# An antibody Fv against a Paracoccus DUF1737 protein

Target, the DUF1737 domain-containing protein from Paracoccus: MPVIYRLLTEDDTAAFCHKVSLALSRGWVLHGSPSIAFDSARGVMRCAQAVTKEVAADYTPDMKLGEQ

Starting Fv, numbered sequentially along each chain: VH: QVQLVESGGGVVKPGGSLRVSCVVSGFSFNSYIMHWVRQAPGKGLEWVSSIVSQIGLLNYAESVKGRFTISRDNAKNSLYLQMNSLRAEDTAVYYCARPRSLDPDDGSLDPWGQGTLVTVSS VL: QAVVTQPPSVSGAPGQRVIISCTGSGSYSLGGIDVHWYQQLPGTAPKLLIYGNDERPSGVPDRFSGSKSGTSASLAITGLQAEDEADYYCQSRENSFIVVFGGGTKLTVL

In silico complex, binder last:
Amino acid sequence: MPVIYRLLTEDDTAAFCHKVSLALSRGWVLHGSPSIAFDSARGVMRCAQAVTKEVAADYTPDMKLGEQ
Amino acid sequence: QVQLVESGGGVVKPGGSLRVSCVVSGFSFNSYIMHWVRQAPGKGLEWVSSIVSQIGLLNYAESVKGRFTISRDNAKNSLYLQMNSLRAEDTAVYYCARPRSLDPDDGSLDPWGQGTLVTVSS
Amino acid sequence: QAVVTQPPSVSGAPGQRVIISCTGSGSYSLGGIDVHWYQQLPGTAPKLLIYGNDERPSGVPDRFSGSKSGTSASLAITGLQAEDEADYYCQSRENSFIVVFGGGTKLTVL
């Protein structure tokens, strides 16, 4: 089955953990270690987590990845 | 075909309680984060609350924390807002709103219901 | 607390162009955050006008356009018409689950 990818990002708060957990509940799977970086424009730490999902259809550029 | 219909508004005295409801149709309700947004007469839009799922992840504007409780019943396609310890400044039209998409990074709201008026008056 | 700012009012004559701005207030910045716009006609619910900074939903005329430059977003209305007289709101988000509205801008068509 084809695999699609997303990079989930949020500020370094509980909202990041909930965003990732919501994706997991929708069938996405963690890929690799999380990343954290400083956003100097906003003065906050940003977190990122790559996730993947098996889907029935082949990827096309017009596919709405966040709605899978 | 997507519809959001609010109800349960009315007149209530300060310190009172009221529950407003939003019945939805035409989409997979259980998949969507849902929002309440209010608008005081002659004033702007104010986000009130959101709910991700039937069992958790509830968010509230600071102005309503501890007084308002958002909930949903996915089997009844219904969204609720229980408002306790009501104050004059809670007087507003209360809208339910659905995200345009399932992607939480979108964050835009479409559609909206027509709203239900809550008046808090002595 | 996340706050966004809009001018309280703008005006223009029929056929003119108007621009409504939307910016973060204090330490809240719109950098990297999508901005959406709503039109509210008198006595009605808000209607999504622009999403994702510059995308128009079906049925919105192309004389409405959105843009974003770093930390500032704008709604432009060209060919101003009498029916454009309404309140306009920008909307951002504090995080994936919490949205933030601007204070609104009343557009008067002269």

All structures and outcomes here were computed by prediction rather than measured.

## CDR-H3 and the light-chain loops

Round 1, heavy D103Y + light F97G, was predicted to destabilize the complex severely. Heavy D103, in CDR-H3, had formed a salt bridge with target R6 and rested on G66, while light F97, in CDR-L3, had covered target A15, H18 and K19. The variant could not be placed reliably. Losing the charge, the aromatic ring or both may have been responsible.

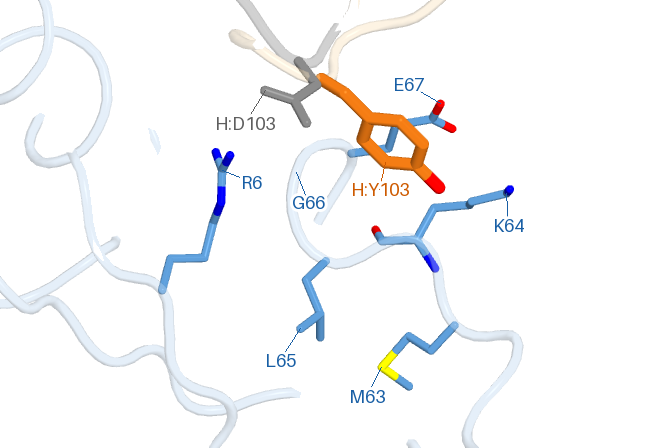
Heavy D103Y laid onto the earlier pose near target R6 and G66, with the old side chain gray, the new one orange and target residues blue. The close-ups each come from a single predicted structure, whose polar contacts are dashed; the text goes by what most predictions agree on, which may be fewer bonds.

Heavy P104Q + light G31L, in round 2, scored below the running best, still the starting design. Heavy P104 had only grazed target K19 and R26; the glutamine hydrogen-bonded to the K19 backbone and lay against K19 and L22. Light L31, in CDR-L1, merely brushed the target's A41–R42 loop. The added contacts did not explain the decline, though removing proline may have loosened CDR-H3.

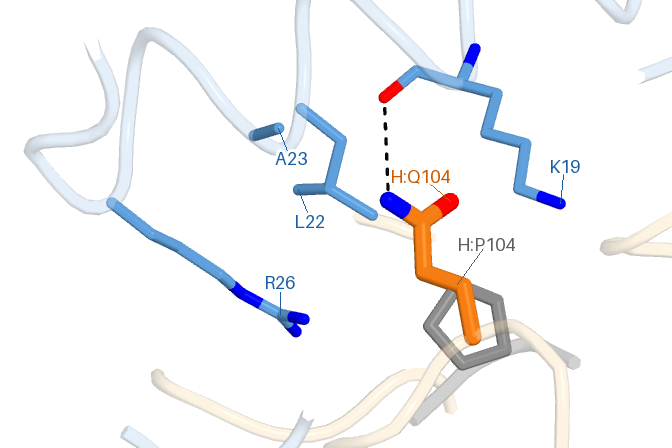
Heavy P104Q beside target K19, L22, A23 and R26.

## The target helix from A15 to R26

In round 3, with heavy V52M + heavy L102H, the modelled interface deteriorated. Heavy V52, in CDR-H2, had sat against target L22, which methionine hardly reached. Histidine packed and hydrogen-bonded with target R26, replacing the backbone bond made by heavy L102. The binder also shifted, gaining some contacts but losing heavy S31's backbone bond to R26 and light F97's contact with target H18.

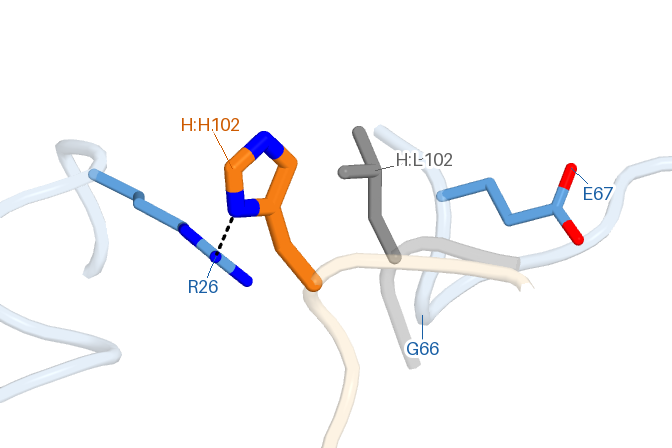
Heavy L102H with target R26, G66 and E67.

The calculation strongly disfavored round 4, heavy S31Q + heavy L102Y + light N95I. Heavy S31, in CDR-H1, and heavy L102 had both held target R26 through backbone hydrogen bonds, and light N95 had touched target A15. Such bonds need no particular side chain, so added bulk might have disturbed the loops, but no dependable pose emerged to show it.

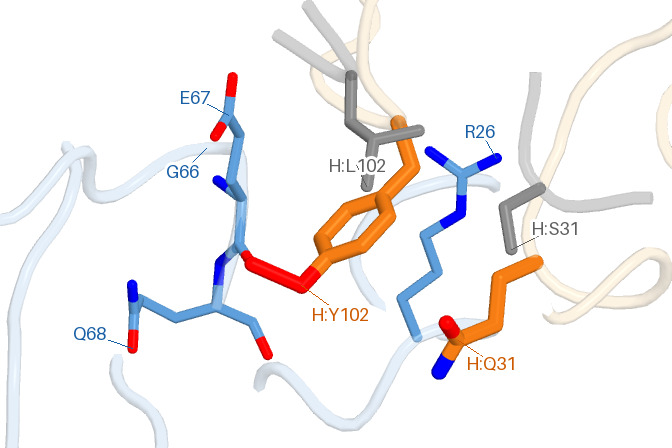
Heavy L102Y and heavy S31Q near target R26, G66, E67 and Q68.

Round 5 combined heavy I33Y + light S96I + light F97D and was expected to give a much weaker binder. Heavy I33 had been at the fringe of target L22, whereas light S96 had hydrogen-bonded to target E10 and K19. Isoleucine lacks serine's hydroxyl, and aspartate is a poor replacement for a ring lying on a helix. Either could have mattered; the binding geometry was unresolved.

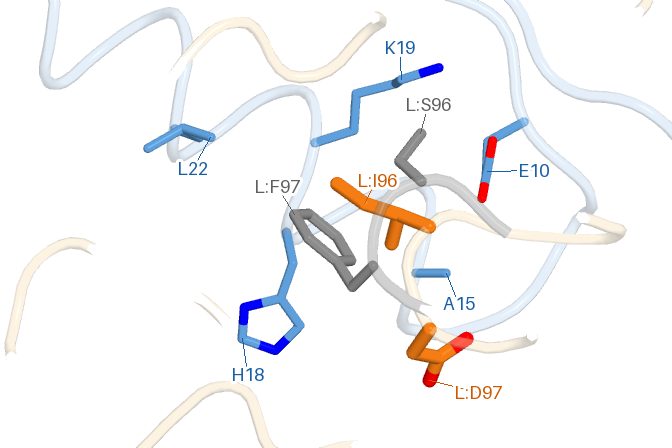
Light S96I and light F97D with target E10, A15, H18, K19 and L22.

Heavy S101L + light S96R scored far below the running best in round 6. Heavy S101 had rested against target E67. Arginine at light 96 might have paired with target E10, but it also brought a long, positive side chain toward target K19, where a small hydroxyl had fitted. Without a trustworthy pose, crowding and repulsion remained conjectures.

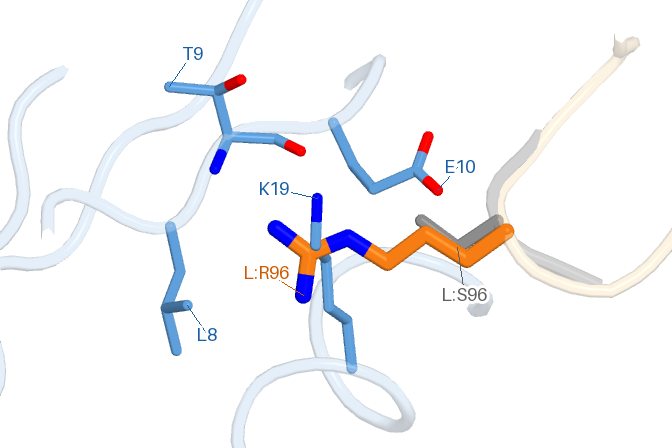
Light S96R laid onto the earlier pose near target E10 and K19.

Round 7, heavy L58Y + heavy L102R + light R93I, was disfavored by the calculation. Neither heavy L58 nor light R93 had kept up any contact with the target, and heavy L102 had bonded to target R26 through its backbone. The variant's placement was uncertain, and the old contacts did not explain the result.

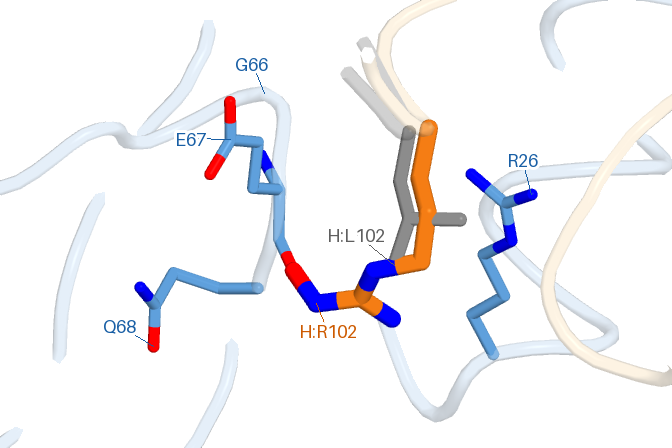
Heavy L102R near target R26, G66, E67 and Q68.

With heavy V52D + heavy D103H + light N95K, round 8 saw the modelled interface deteriorate sharply, leaving no credible pose. The substitutions put a charge where valine had met hydrophobic target L22, removed the acidic partner of target R6, and placed lysine at the contact with target A15. Each was a plausible cost, but none was isolated.

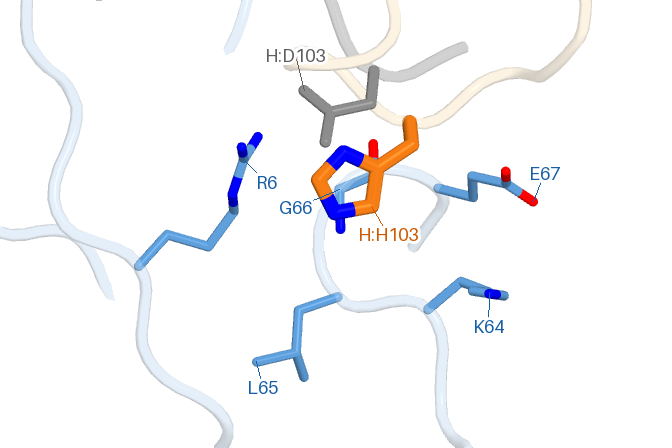
Heavy D103H laid onto the earlier pose near target R6, G66 and E67.

## Around target R26 and E67

Round 9, heavy Q54E + heavy L102R, was predicted to stabilize the complex and became the running best. Heavy R102 kept the backbone bond to target R26 and added a hydrogen bond to the target E67 backbone, while heavy S101 now hydrogen-bonded to E67 too. These bonds may have outweighed having two arginines close together. Heavy E54, in CDR-H2, made no lasting contact, like the glutamine before it. Since heavy L102R had also been part of round 7, it was evidently no guarantee of a gain.

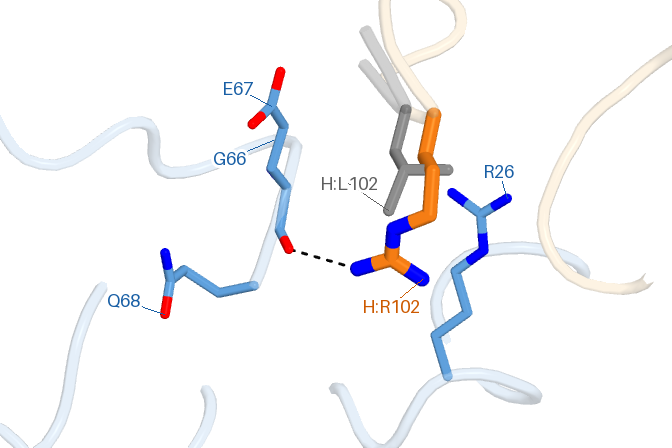
Heavy L102R alongside target R26, G66, E67 and Q68.

A much weaker binder was expected from round 10, heavy S31P + heavy L57I + light F97V. Proline restricted the backbone at a position that had bonded to target R26. Isoleucine moved the branch point of the CDR-H2 side chain lying on target H18, and valine offered far less surface than light F97 to target A15, H18 and K19. No reliable pose was available to separate these possibilities.

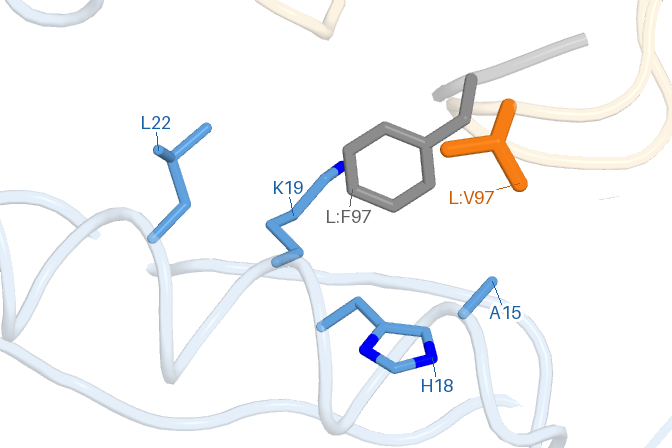
Light F97V near target A15, H18, K19 and L22.

Round 11 tried heavy I33V + heavy L57I + heavy D103S, which the calculation heavily disfavored. The first two were conservative substitutions near target L22 and H18, whereas serine could not replace the salt bridge from heavy D103 to target R6. That made the lost charge a natural suspect, although the pose was undetermined and heavy L57I was shared with the previous round.

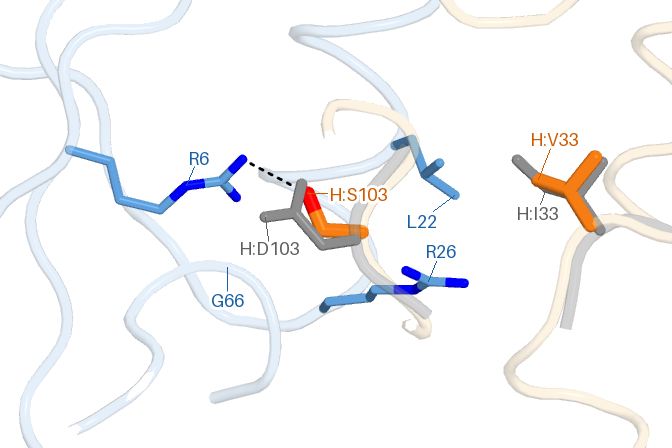
Heavy D103S and heavy I33V with target R6, L22, R26 and G66.

## CDR-H1, CDR-H2 and CDR-L1

In round 12, heavy F29L + light L30I + light G31A, the modelled interface improved greatly, and the variant was carried forward as the running best. Heavy 29 and light 30 had no stable target contact before or after, and light A31 only skimmed target A41 and R42.

The visible change lay elsewhere. Heavy E54 now packed against target L22 and R26 and formed a salt bridge with R26, while heavy S31 lost its backbone bond to that arginine. The substitutions may have reshaped the loops so that the glutamate could reach its partner, but the contacts did not reveal which one mattered.

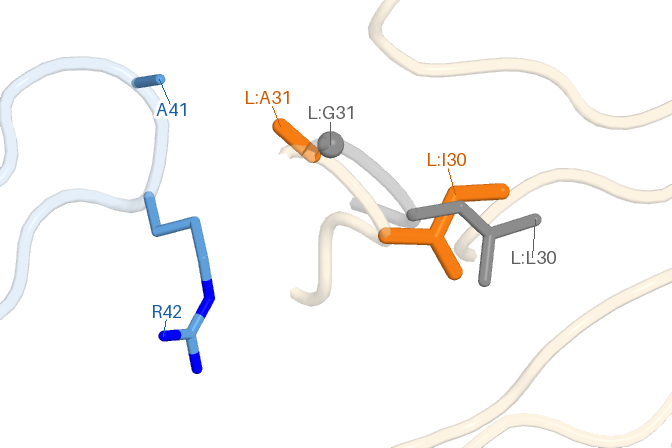
Light G31A and light L30I near target A41 and R42.

Heavy V52M + heavy L57A, round 13, scored below the new running best. Methionine still met target L22 and alanine still met target H18, though alanine has less surface to bury than leucine. Heavy S31 regained its bond to target R26 and heavy P104 packed against target K19, but light R93 came close to that lysine's like charge. Heavy V52M had now appeared in two disfavored variants, never alone.

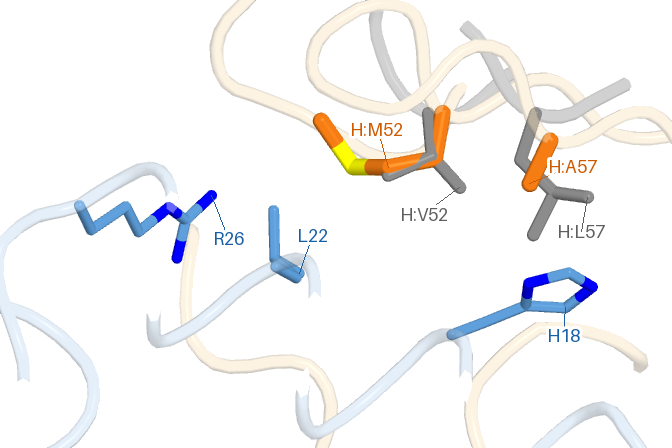
Heavy V52M and heavy L57A with target H18, L22 and R26.

Round 14, heavy S101Y + light S29Y, was predicted to destabilize the complex. Heavy Y101 traded serine's hydrogen bond to target E67 for packing on K64 and E67, and light Y29 lost the serine's faint contact with target A41 and R42. Heavy R102 and D103 gained backbone bonds to E67, but R102 no longer packed on target R26. The larger ring may have nudged CDR-H3 out of its better arrangement.

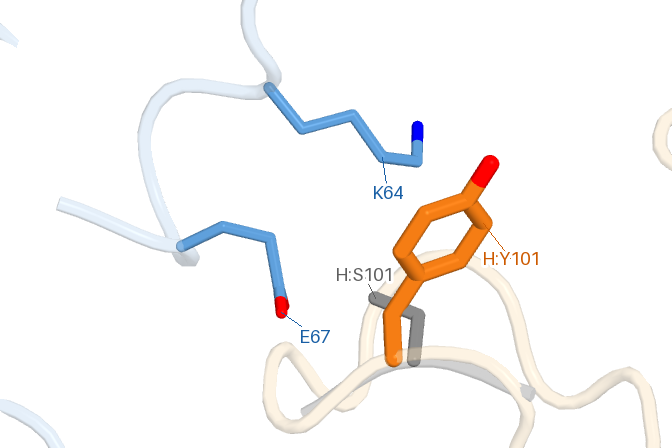
Heavy S101Y beside target K64 and E67.

## The charged face and its rim

Heavy R102K + heavy D105S + light F97M, in round 15, scored far below the running best and gave no convincing pose. Lysine kept the charge of heavy R102 but lacked its broad hydrogen-bonding group. Serine removed heavy D105's salt bridges to target R6 and K19, and methionine put a flexible chain in place of the ring on target A15, H18 and K19. The cost could not be assigned among them.

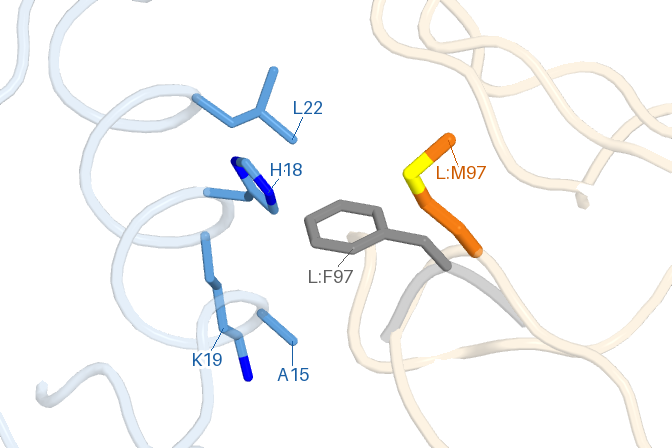
Light F97M laid onto the earlier pose near target A15, H18, K19 and L22.

The modelled interface deteriorated steeply in round 16, with heavy R102K + heavy D103F. Phenylalanine spread across target R6, L8, K19, L22, A23 and G66, but the salt bridge to R6 was gone. Heavy K102 retained only the backbone bond to target R26. Heavy S101 also lost its hydrogen bond to target E67, and heavy D105 its salt bridge to K19. Broad packing apparently could not make up for this polar network.

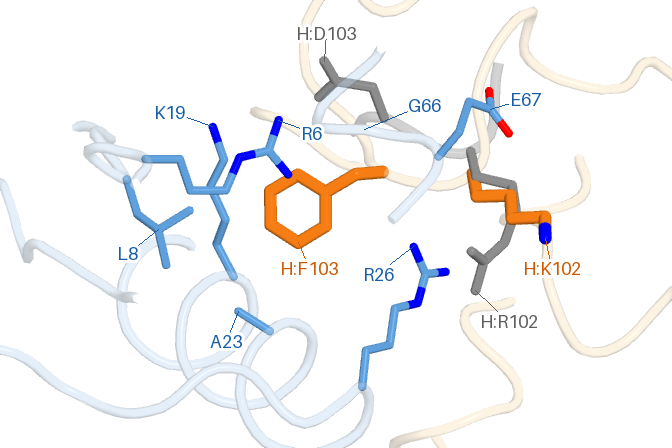
Heavy D103F and heavy R102K among target R6, L8, K19, A23, R26, G66 and E67.

Round 17, heavy L57P + heavy R102V, was expected to bind far more weakly. Proline still touched target H18. Valine kept the backbone bond to target R26, but only packed on E67, where arginine had hydrogen-bonded. Heavy E54 lost its salt bridge and packing, perhaps because proline distorted CDR-H2. As in rounds 13, 14 and 16, heavy S31's bond to R26 returned without rescuing the variant.

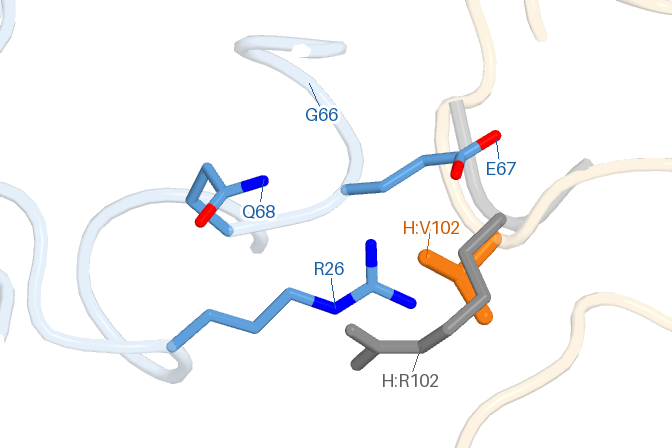
Heavy R102V with target R26, G66, E67 and Q68.

Heavy S31N + light A31S scored about level with the running best in round 18 and was not kept. Heavy 31 remained at the edge of target R26, and light 31 at the edge of target A41 and R42. Heavy P104 slipped off target L22 at no evident cost. Both rim positions seemed to tolerate these small polar side chains.

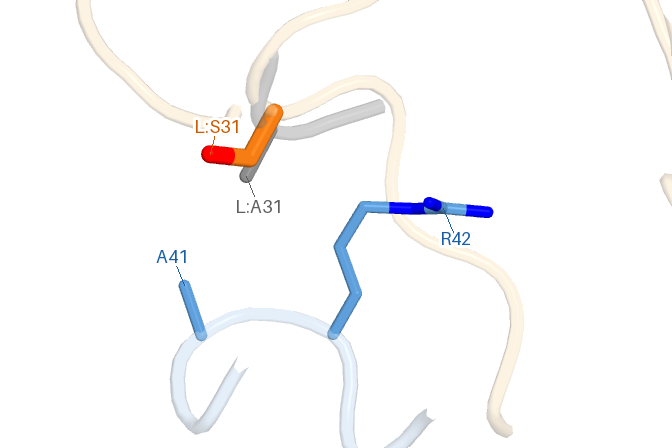
Light A31S beside target A41 and R42.

## What the target wants from a binder

The best design overall came from round 12 and was predicted to be a much stronger binder than the start. It carried heavy F29L + Q54E + L102R and light L30I + G31A.

Its sequence: VH: QVQLVESGGGVVKPGGSLRVSCVVSGFSLNSYIMHWVRQAPGKGLEWVSSIVSEIGLLNYAESVKGRFTISRDNAKNSLYLQMNSLRAEDTAVYYCARPRSRDPDDGSLDPWGQGTLVTVSS VL: QAVVTQPPSVSGAPGQRVIISCTGSGSYSIAGIDVHWYQQLPGTAPKLLIYGNDERPSGVPDRFSGSKSGTSASLAITGLQAEDEADYYCQSRENSFIVVFGGGTKLTVL

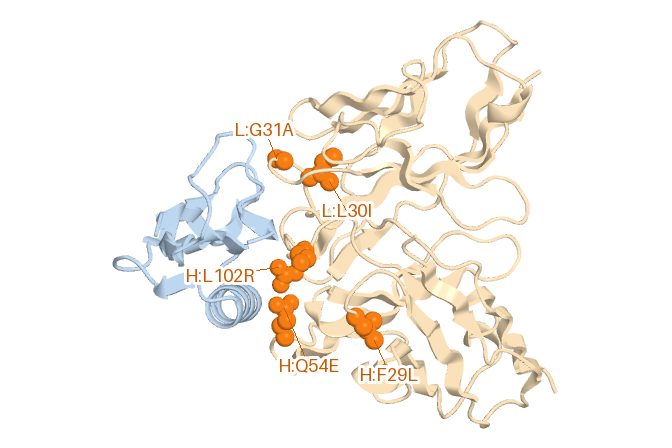
The final complex, with the target pale blue, the binder pale orange and side chains that differ from the start as orange spheres.

The predictions favored acidic side chains facing the target's basic residues: heavy D103 at R6, heavy D105 at R6 and K19, and heavy E54 at R26. They also favored arginine at heavy 102, linking target R26 and E67, and small hydroxyls at heavy S101, by target E67, and light S96, by target E10 and K19.

Along the target helix, the preferred design kept nonpolar cover, with the light F97 ring over A15, H18 and K19, heavy V52 and P104 on L22, heavy L57 on H18, and heavy I55 on both H18 and L22. At the rim, light N95 met target A15 and light I33 met target R42. Loop positions with little direct contact also appeared to matter.

The calculations argued against removing the CDR-H3 aspartates, replacing light F97, enlarging heavy S101 or light S96, and trading salt bridges for wider packing. Because every round changed several residues at once, these preferences are inferences from combinations.